User: The target is a HigA family addiction module antidote protein from Pseudomonadota, and the binder is a nanobody.

Target sequence: MGRMYNPPHPGETIGEDILPALGLSVTKAAEQLGVTRVALARVIHGKAAISATMARRLEAWLNGPEDGPSAESWLRGQLAYDLRQAEQAPWPRVQPARAARGGASDTRPRAGLQGTTASSGKPSRRERSGRGSKLS

Starting nanobody: EVQLVESGGGLVQAGGSLGLSCSASGLDFRGAIMGWYRQAPGKQREFVARIFTVGLIDYADTVKGRFTISRDNAKNTVYLQMNSLKPEDTAVYYCSSRRLGGERYWGQGTLVTVSS

A model of the two together, with the target as the first chain:
């Protein structure tokens, strides 16, 4: 990622830097990229993320002829932007994961660990949550 | 006239770190794509890292995770922090500047030697 504290949406550089430097309109750039004008405009204005497919088009468009960013660079820029935007909000409420308890449980060969044969009905069981259980 | 002046090269042991800088003048630095390339003896000059006007960054696969490029537009300077250096990083390192649709310019280079 860049060293910028608050990275802009990576698509903004297309409208602010790339198109002016190359003397291209959004329409002509979209034609060269093989996308609709609307699709490109949404990326330029930060209304759509740069997809992997768009990143590959952007690389093909500029990397060879202009030393433009690679597809990976475009995607990393989008990732940095997206995460920074999400961090502006409070953490969502999420319950930390808890494994279901079951016969295979935790490495402790305790229970069922003694394969009593037919004895004993331990075929474990738990259909509902019940995978349950206990393990110590 | 565009001038790119690298500094910070030297001798360092494998596993060590070294920071390079490149001062630019005679160009619109903020609008330039800045980069680092390197050339080992007997080899072709190869891409190392590139940083764009809005902070998008590319690294060569061989340096990812070890090298960090950054720029300071107020000082017209681009940097390359090199960590976990290996003998195969030994090369002359060149600063590069380019604008989209324009020509590329090179510095004179700074030698980095990584000893075992």
């Amino acid at each position: 990622m860049g060293r910028m504290y608050n990275p802009p949406h990576p698509g903004e550089t297309i409208g602010e830097d790339i198109l002016p430097a190359l003397g291209l309109s959004v329409t002509k750039a979209a034609e060269q990229l093989g996308v609709t004008r609307v699709a490109l405009a949404r990326v330029i204005h930060g209304k759509a993320a740069i997809s992997a497919t768009m990143a590959r088009r952007l690389e093909a468009w500029l990397n060879g002829p202009e030393d433009g960013p690679s597809a990976e660079s475009w995607l990393r820029g989008q990732l940095a932007y997206d995460l920074r935007q999400a961090e502006q909000a409070p953490w969502p409420r999420v319950q930390p994961a808890r494994a279901a308890r079951g016969g295979a449980s935790d490495t402790r060969p305790r229970a069922g660990l003694q394969g009593t044969t037919a004895s004993s009905g331990k075929p474990s069981r738990r259909e509902r949550s019940g995978r349950g259980s206990k393990l110590s | 006239e565009v001038q790119l002046v690298e500094s910070g090269g030297g001798l360092v042991q494998a596993g060590g770190s070294l920071g390079l800088s490149c001062s630019a003048s005679g160009l619109d630095f903020r609008g330039a794509i800045m980069g680092w390339y390197r050339q080992a003896p007997g080899k072709q000059r190869e891409f190392v890292a590139r940083i764009f006007t809005v902070g998008l960054i590319d690294y060569a696969d061989t340096v990812k995770g070890r090298f960090t490029i950054s720029r300071d537009n107020a000082k017209n300077t681009v940097y390359l922090q090199m960590n976990s250096l290996k003998p195969e990083d030994t090369a002359v390192y060149y600063c590069s500047s380019r604008r989209l649709g324009g020509e590329r310019y090179w510095g004179q280079g700074t030698l980095v030697t990584v000893s075992s």

Where is the site?

Reply: It spans the target's helical residues T13, D17, I18, A21, L22, S73 and W74, among others, and a loop from P65 to S70 carrying the acidic E66 and D67. Numbering is sequential along each chain, without an antibody scheme. All structures and binding effects here come from prediction rather than measurement.

User: With the start as the reference, what about L to S at position 56, I to V at 57 and R to L at 98?

Reply: The design is computed to be strongly unfavorable. In the reference, CDR2's L56 rests on target P69 and W74, I57's backbone hydrogen-bonds to S73, and CDR3's R98 forms salt bridges with E66 and D67. Losing hydrophobic bulk and charge may both matter, but no reliable pose emerges.

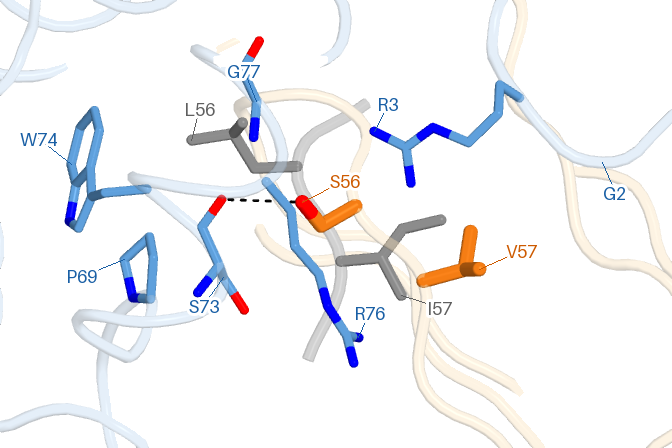
L to S at position 56 and I to V at 57 near target P69, S73 and W74, with old side chains gray, new ones orange and target residues blue. Here and below, any dashes link polar atoms that lie close in one sampled model; the text goes by what most predictions agree on, which may be fewer bonds.

User: And L to D at position 100?

Reply: That is computed to be unfavorable. This CDR3 leucine packs against target I18 and E66, whereas aspartate only grazes I18 and A21 in a shifted pose. A carboxylate probably suits neither greasy nor acidic neighbors.

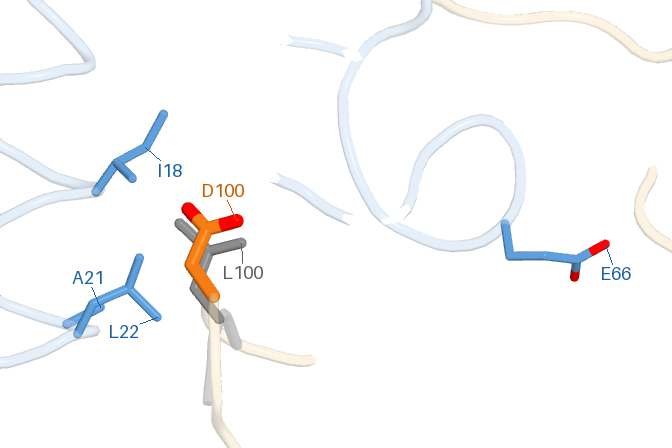
L to D at position 100, with target I18, A21, L22 and E66.

User: F to I at position 52, T to E at 53 and D to F at 58?

Reply: These CDR2 mutations are computed to be highly unfavorable together, with no dependable pose. They remove F52's ring from target D67, G68 and P69, eliminate D58's hydrogen bonds to S70, and may put an acid near D17. Their shares cannot be separated.

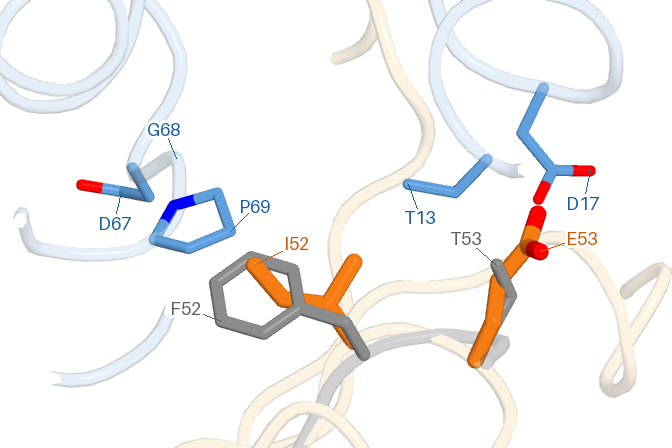
F to I at position 52 and T to E at 53, laid onto the reference pose by target T13, D17 and P69.

User: F to Q at position 52, R to H at 99 and G to R at 101?

Reply: The combination is computed to be unfavorable. The binder shifts, and Q52 keeps only target P69 from the ring's contacts. H99 newly reaches A21, while R101 engages L22 in place of glycine's backbone bond to E66. Those gains apparently fail to compensate.

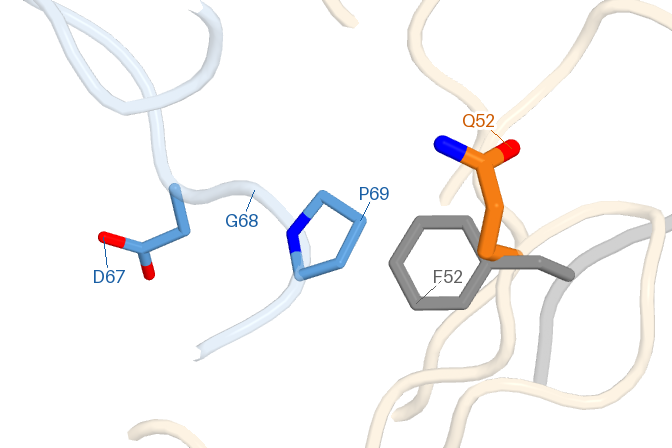
F to Q at position 52, with target D67, G68 and P69.

User: I to F at position 33?

Reply: Its effect is computed to be unfavorable. The CDR1 isoleucine only brushes target E66 and D67. Phenylalanine covers G68 and P69, but binder F52 leaves them for D17 and I18, and I57 loses its bond to S73. The ring seems to displace existing contacts.

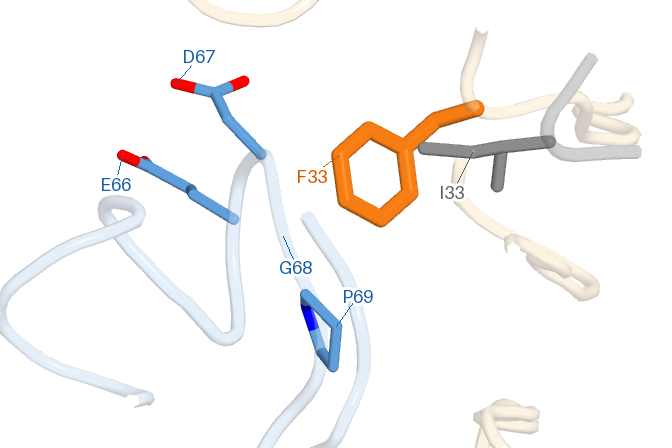
I to F at position 33, beside target E66 through P69.

User: R to K at position 30, V to P at 54 and R to K at 98?

Reply: This set is computed to be favorable and becomes the reference. CDR1's K30 forms a salt bridge with target D17, where arginine had no stable partner. P54 gives up valine's contact with T13, and K98 keeps the bridge to D67 but not E66. The pose moves, bringing binder F52 onto D17 and I18. No single mutation can be credited.

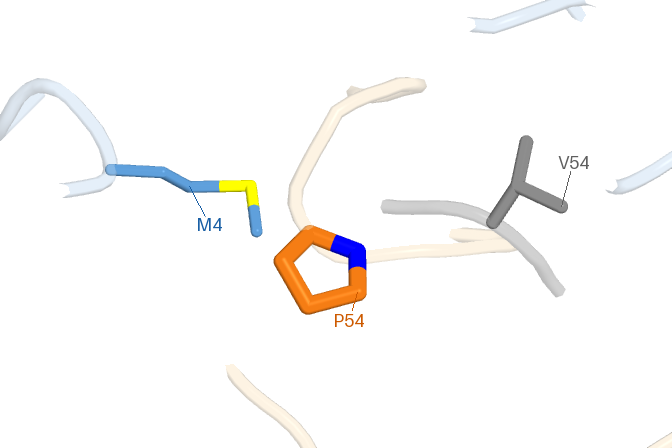
V to P at position 54 near target M4, with the old binder laid onto the new pose.

User: I to Y at position 33?

Reply: Tyrosine is computed to be favorable and is carried forward in the new reference. Where isoleucine skims the target loop, it packs along E66 through P69 and hydrogen-bonds to the backbone of P65 and G68. Its hydroxyl plausibly supplies what phenylalanine lacks, though that mutation had a different background.

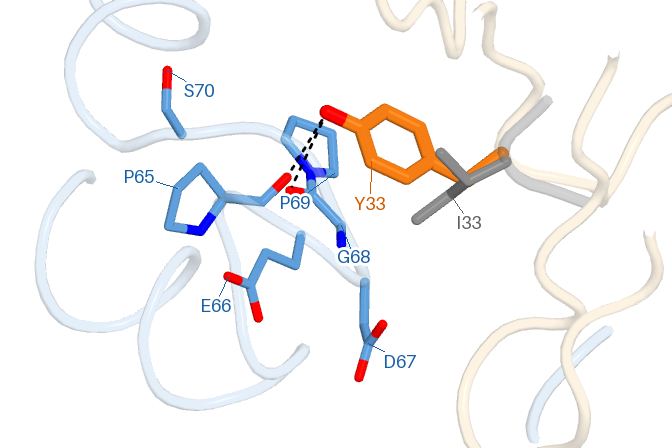
I to Y at position 33, against target P65 through S70.

User: F to L at position 52?

Reply: The swap is computed to be essentially neutral, so the reference stays. Leucine lets go of target T13 and D17 but holds I18 and P69, suggesting that these hydrophobic contacts matter most.

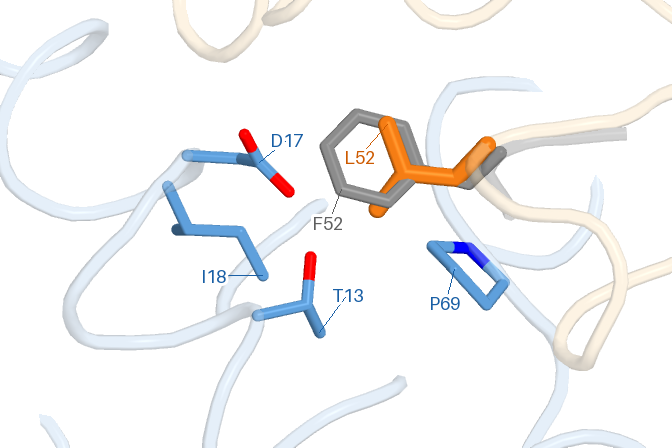
F to L at position 52, with target T13, D17, I18 and P69.

User: F to L at position 52 again, with T to S at 53 and G to T at 101?

Reply: Together they are computed to be strongly unfavorable. L52 still holds target I18 and P69, S53 trades packing on T13 for a hydrogen bond, and T101 lightly meets A21 and L22. Since leucine alone is neutral, suspicion falls on the other mutations.

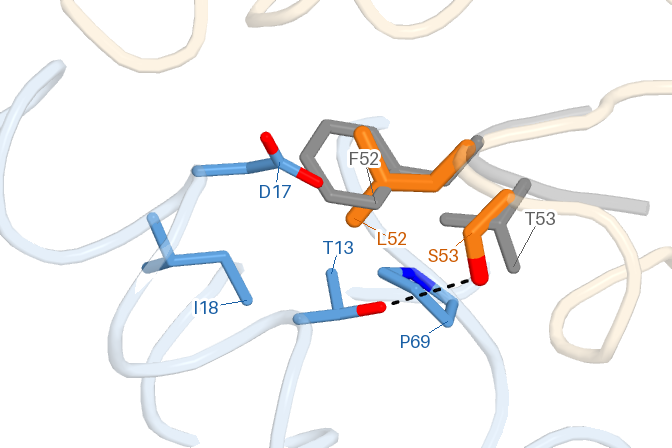
F to L at position 52 and T to S at 53, near target T13, D17, I18 and P69.

User: Y to K at position 33, L to T at 56 and L to F at 100?

Reply: A large unfavorable change is computed. K33 engages only target D67, abandoning tyrosine's broad coverage, and T56 keeps P69 and W74 but loses S73. F100 extends beyond I18 to L22, L62 and G68, which apparently cannot offset the losses.

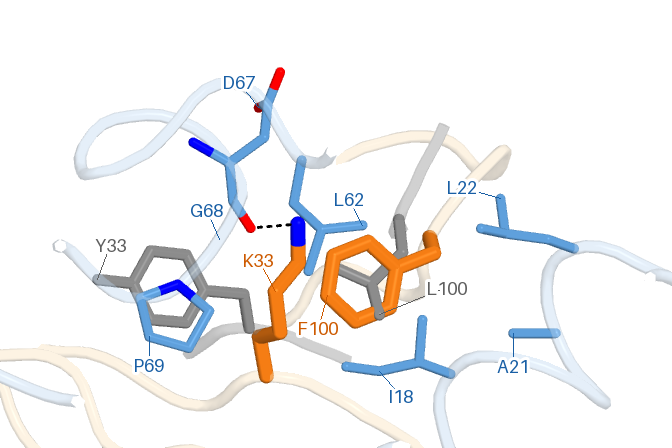
Y to K at position 33 and L to F at 100, with target I18, L22, L62 and D67 through P69.

User: K to I at position 30, F to N at 52 and L to R at 56?

Reply: The result is computed to be very unfavorable, and the binder has no trustworthy placement. Isoleucine cannot form a salt bridge with target D17, and polar groups replace the hydrophobic side chains on I18, P69 and W74. Any of these could contribute.

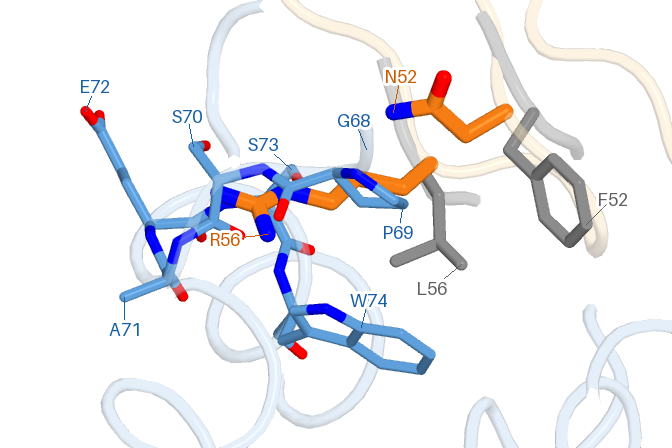
L to R at position 56 and F to N at 52, laid onto the reference pose by target G68 through W74.

User: Y to H at position 33, F to H at 52 and L to P at 56?

Reply: This design is computed to be heavily unfavorable, its pose uncertain. All the replaced residues pack on target P69. Histidines are smaller and more polar than the original rings, and proline may distort CDR2.

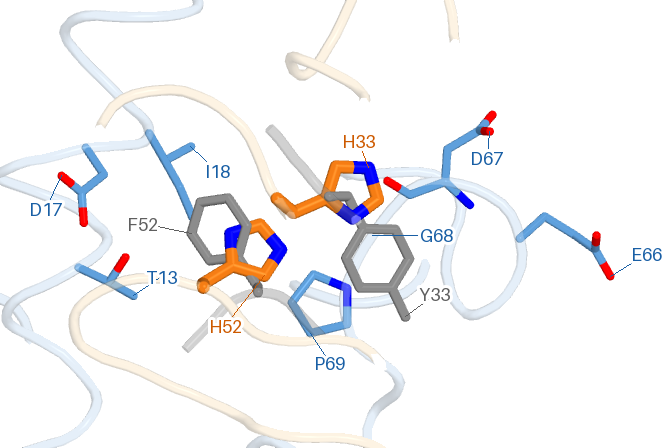
Y to H at position 33 and F to H at 52, near target I18 and E66 through P69.

User: L to E at position 56, D to E at 58 and R to G at 104?

Reply: They are computed to be strongly unfavorable, yielding no credible pose. E56 would bring charge to target P69 and W74, the longer E58 may miss S70, and glycine removes CDR3 R104's salt bridge to D67. The added negative charge probably also suits this acidic site poorly.

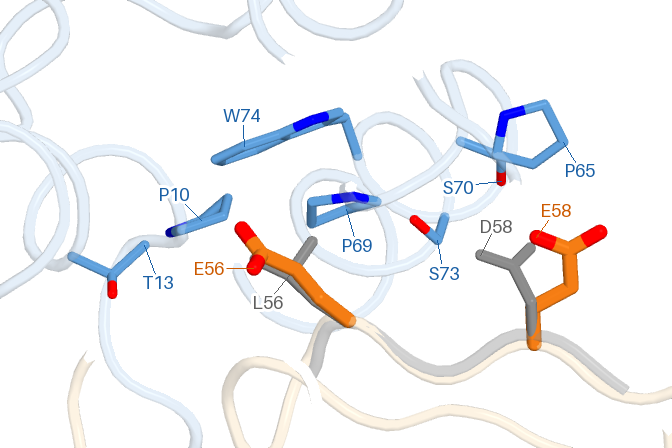
L to E at position 56 and D to E at 58, laid onto the reference pose by target P69, S70 and W74.

User: P to Y at position 54?

Reply: The mutation is computed to be unfavorable. Proline scarcely reaches target Y5, while tyrosine packs on P8, E12, T13 and E16. However, the pose shifts, breaking binder K30's bridge to D17 and Y33's bond to P65, which may outweigh the new packing.

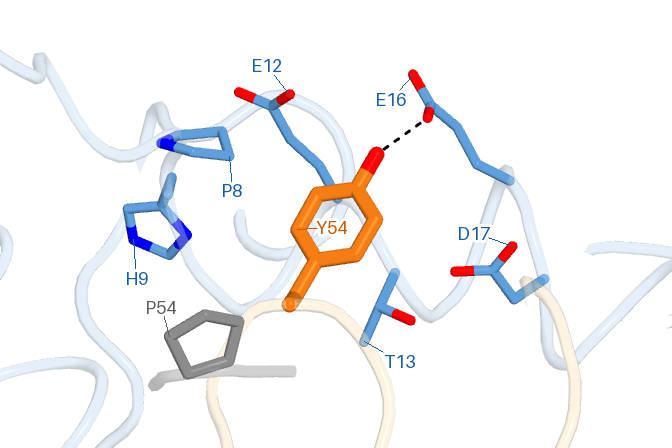
P to Y at position 54 near target P8, E12, T13 and E16, with the old binder laid onto the new pose.

User: G to T at position 101 alone?

Reply: By itself it is computed to be strongly unfavorable, which could account for the earlier design containing it. Glycine grazes target L22, threonine grazes A21, and binder Y33 loses P65 and E66. These contacts hardly explain so large an effect; CDR3 may need glycine's backbone freedom.

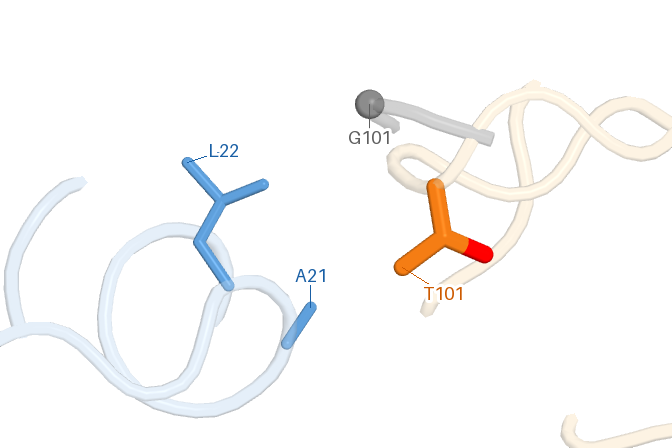
G to T at position 101, beside target A21 and L22.

User: G to Q at position 55?

Reply: Glutamine is computed to be unfavorable. It reaches target P8, whereas glycine lies loosely by S73 and G77. Binder Y33 loses P65 and E66, and K98 its bridge to D67, so a side chain here may unsettle the wider fit.

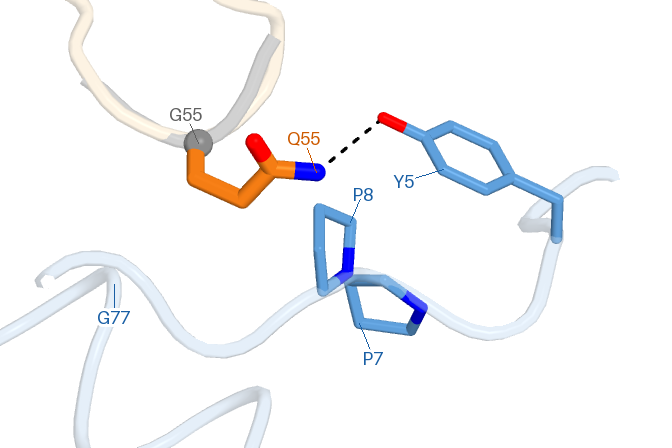
G to Q at position 55, near target Y5, P7, P8 and G77.

User: K to R at position 30, Y to I at 33 and M to V at 34?

Reply: The set is computed to be unfavorable. R30 loses target D17, I33 only skims the loop that tyrosine grips, and neither residue at 34 makes steady contact. This fits tyrosine's earlier benefit, though these mutations are not separated.

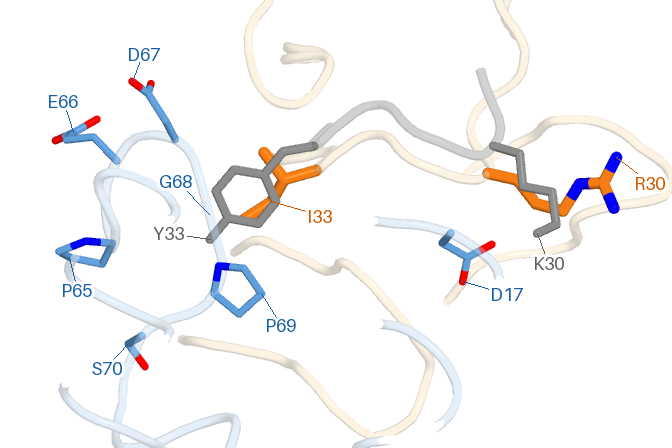
Y to I at position 33 and K to R at 30, with target D17 and P65 through S70.

User: Which design is best overall?

Reply: The one carrying K30, Y33, P54 and K98. It is computed to be far more favorable than the start, with a confidently predicted interface.

Final nanobody: EVQLVESGGGLVQAGGSLGLSCSASGLDFKGAYMGWYRQAPGKQREFVARIFTPGLIDYADTVKGRFTISRDNAKNTVYLQMNSLKPEDTAVYYCSSKRLGGERYWGQGTLVTVSS

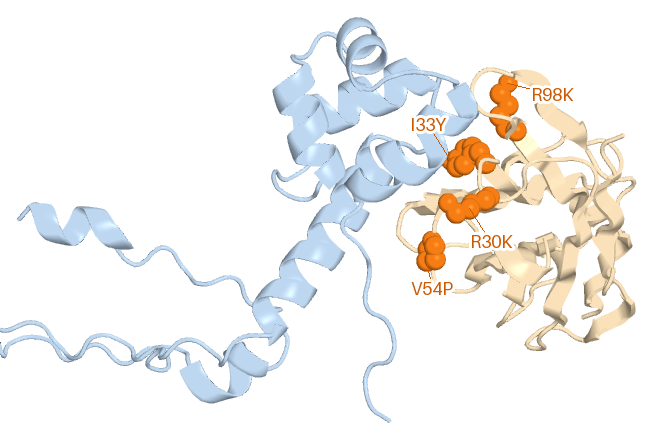
The whole final complex, with the target pale blue, the binder pale orange and side chains that differ from the start as orange spheres.

User: What does this target want from a binder?

Reply: The predictions favor tyrosine at binder position 33, covering the target's P65 to P69 loop and hydrogen-bonding to its backbone. They favor hydrophobic side chains nearby: phenylalanine or leucine at 52 for I18 and P69, leucine at 56 for P69 and W74, and leucine at 100 for I18. Binder K30 pairs with D17, K98 and R104 pair with D67, and D58 hydrogen-bonds to S70, although these positions and 56 change only in combinations.

The predictions argue against polar or charged replacements at the hydrophobic positions, a bulky ring at 54, and giving up glycine at 55 or 101. Extra contacts at the rim tend not to pay when they loosen the hold on the acidic loop.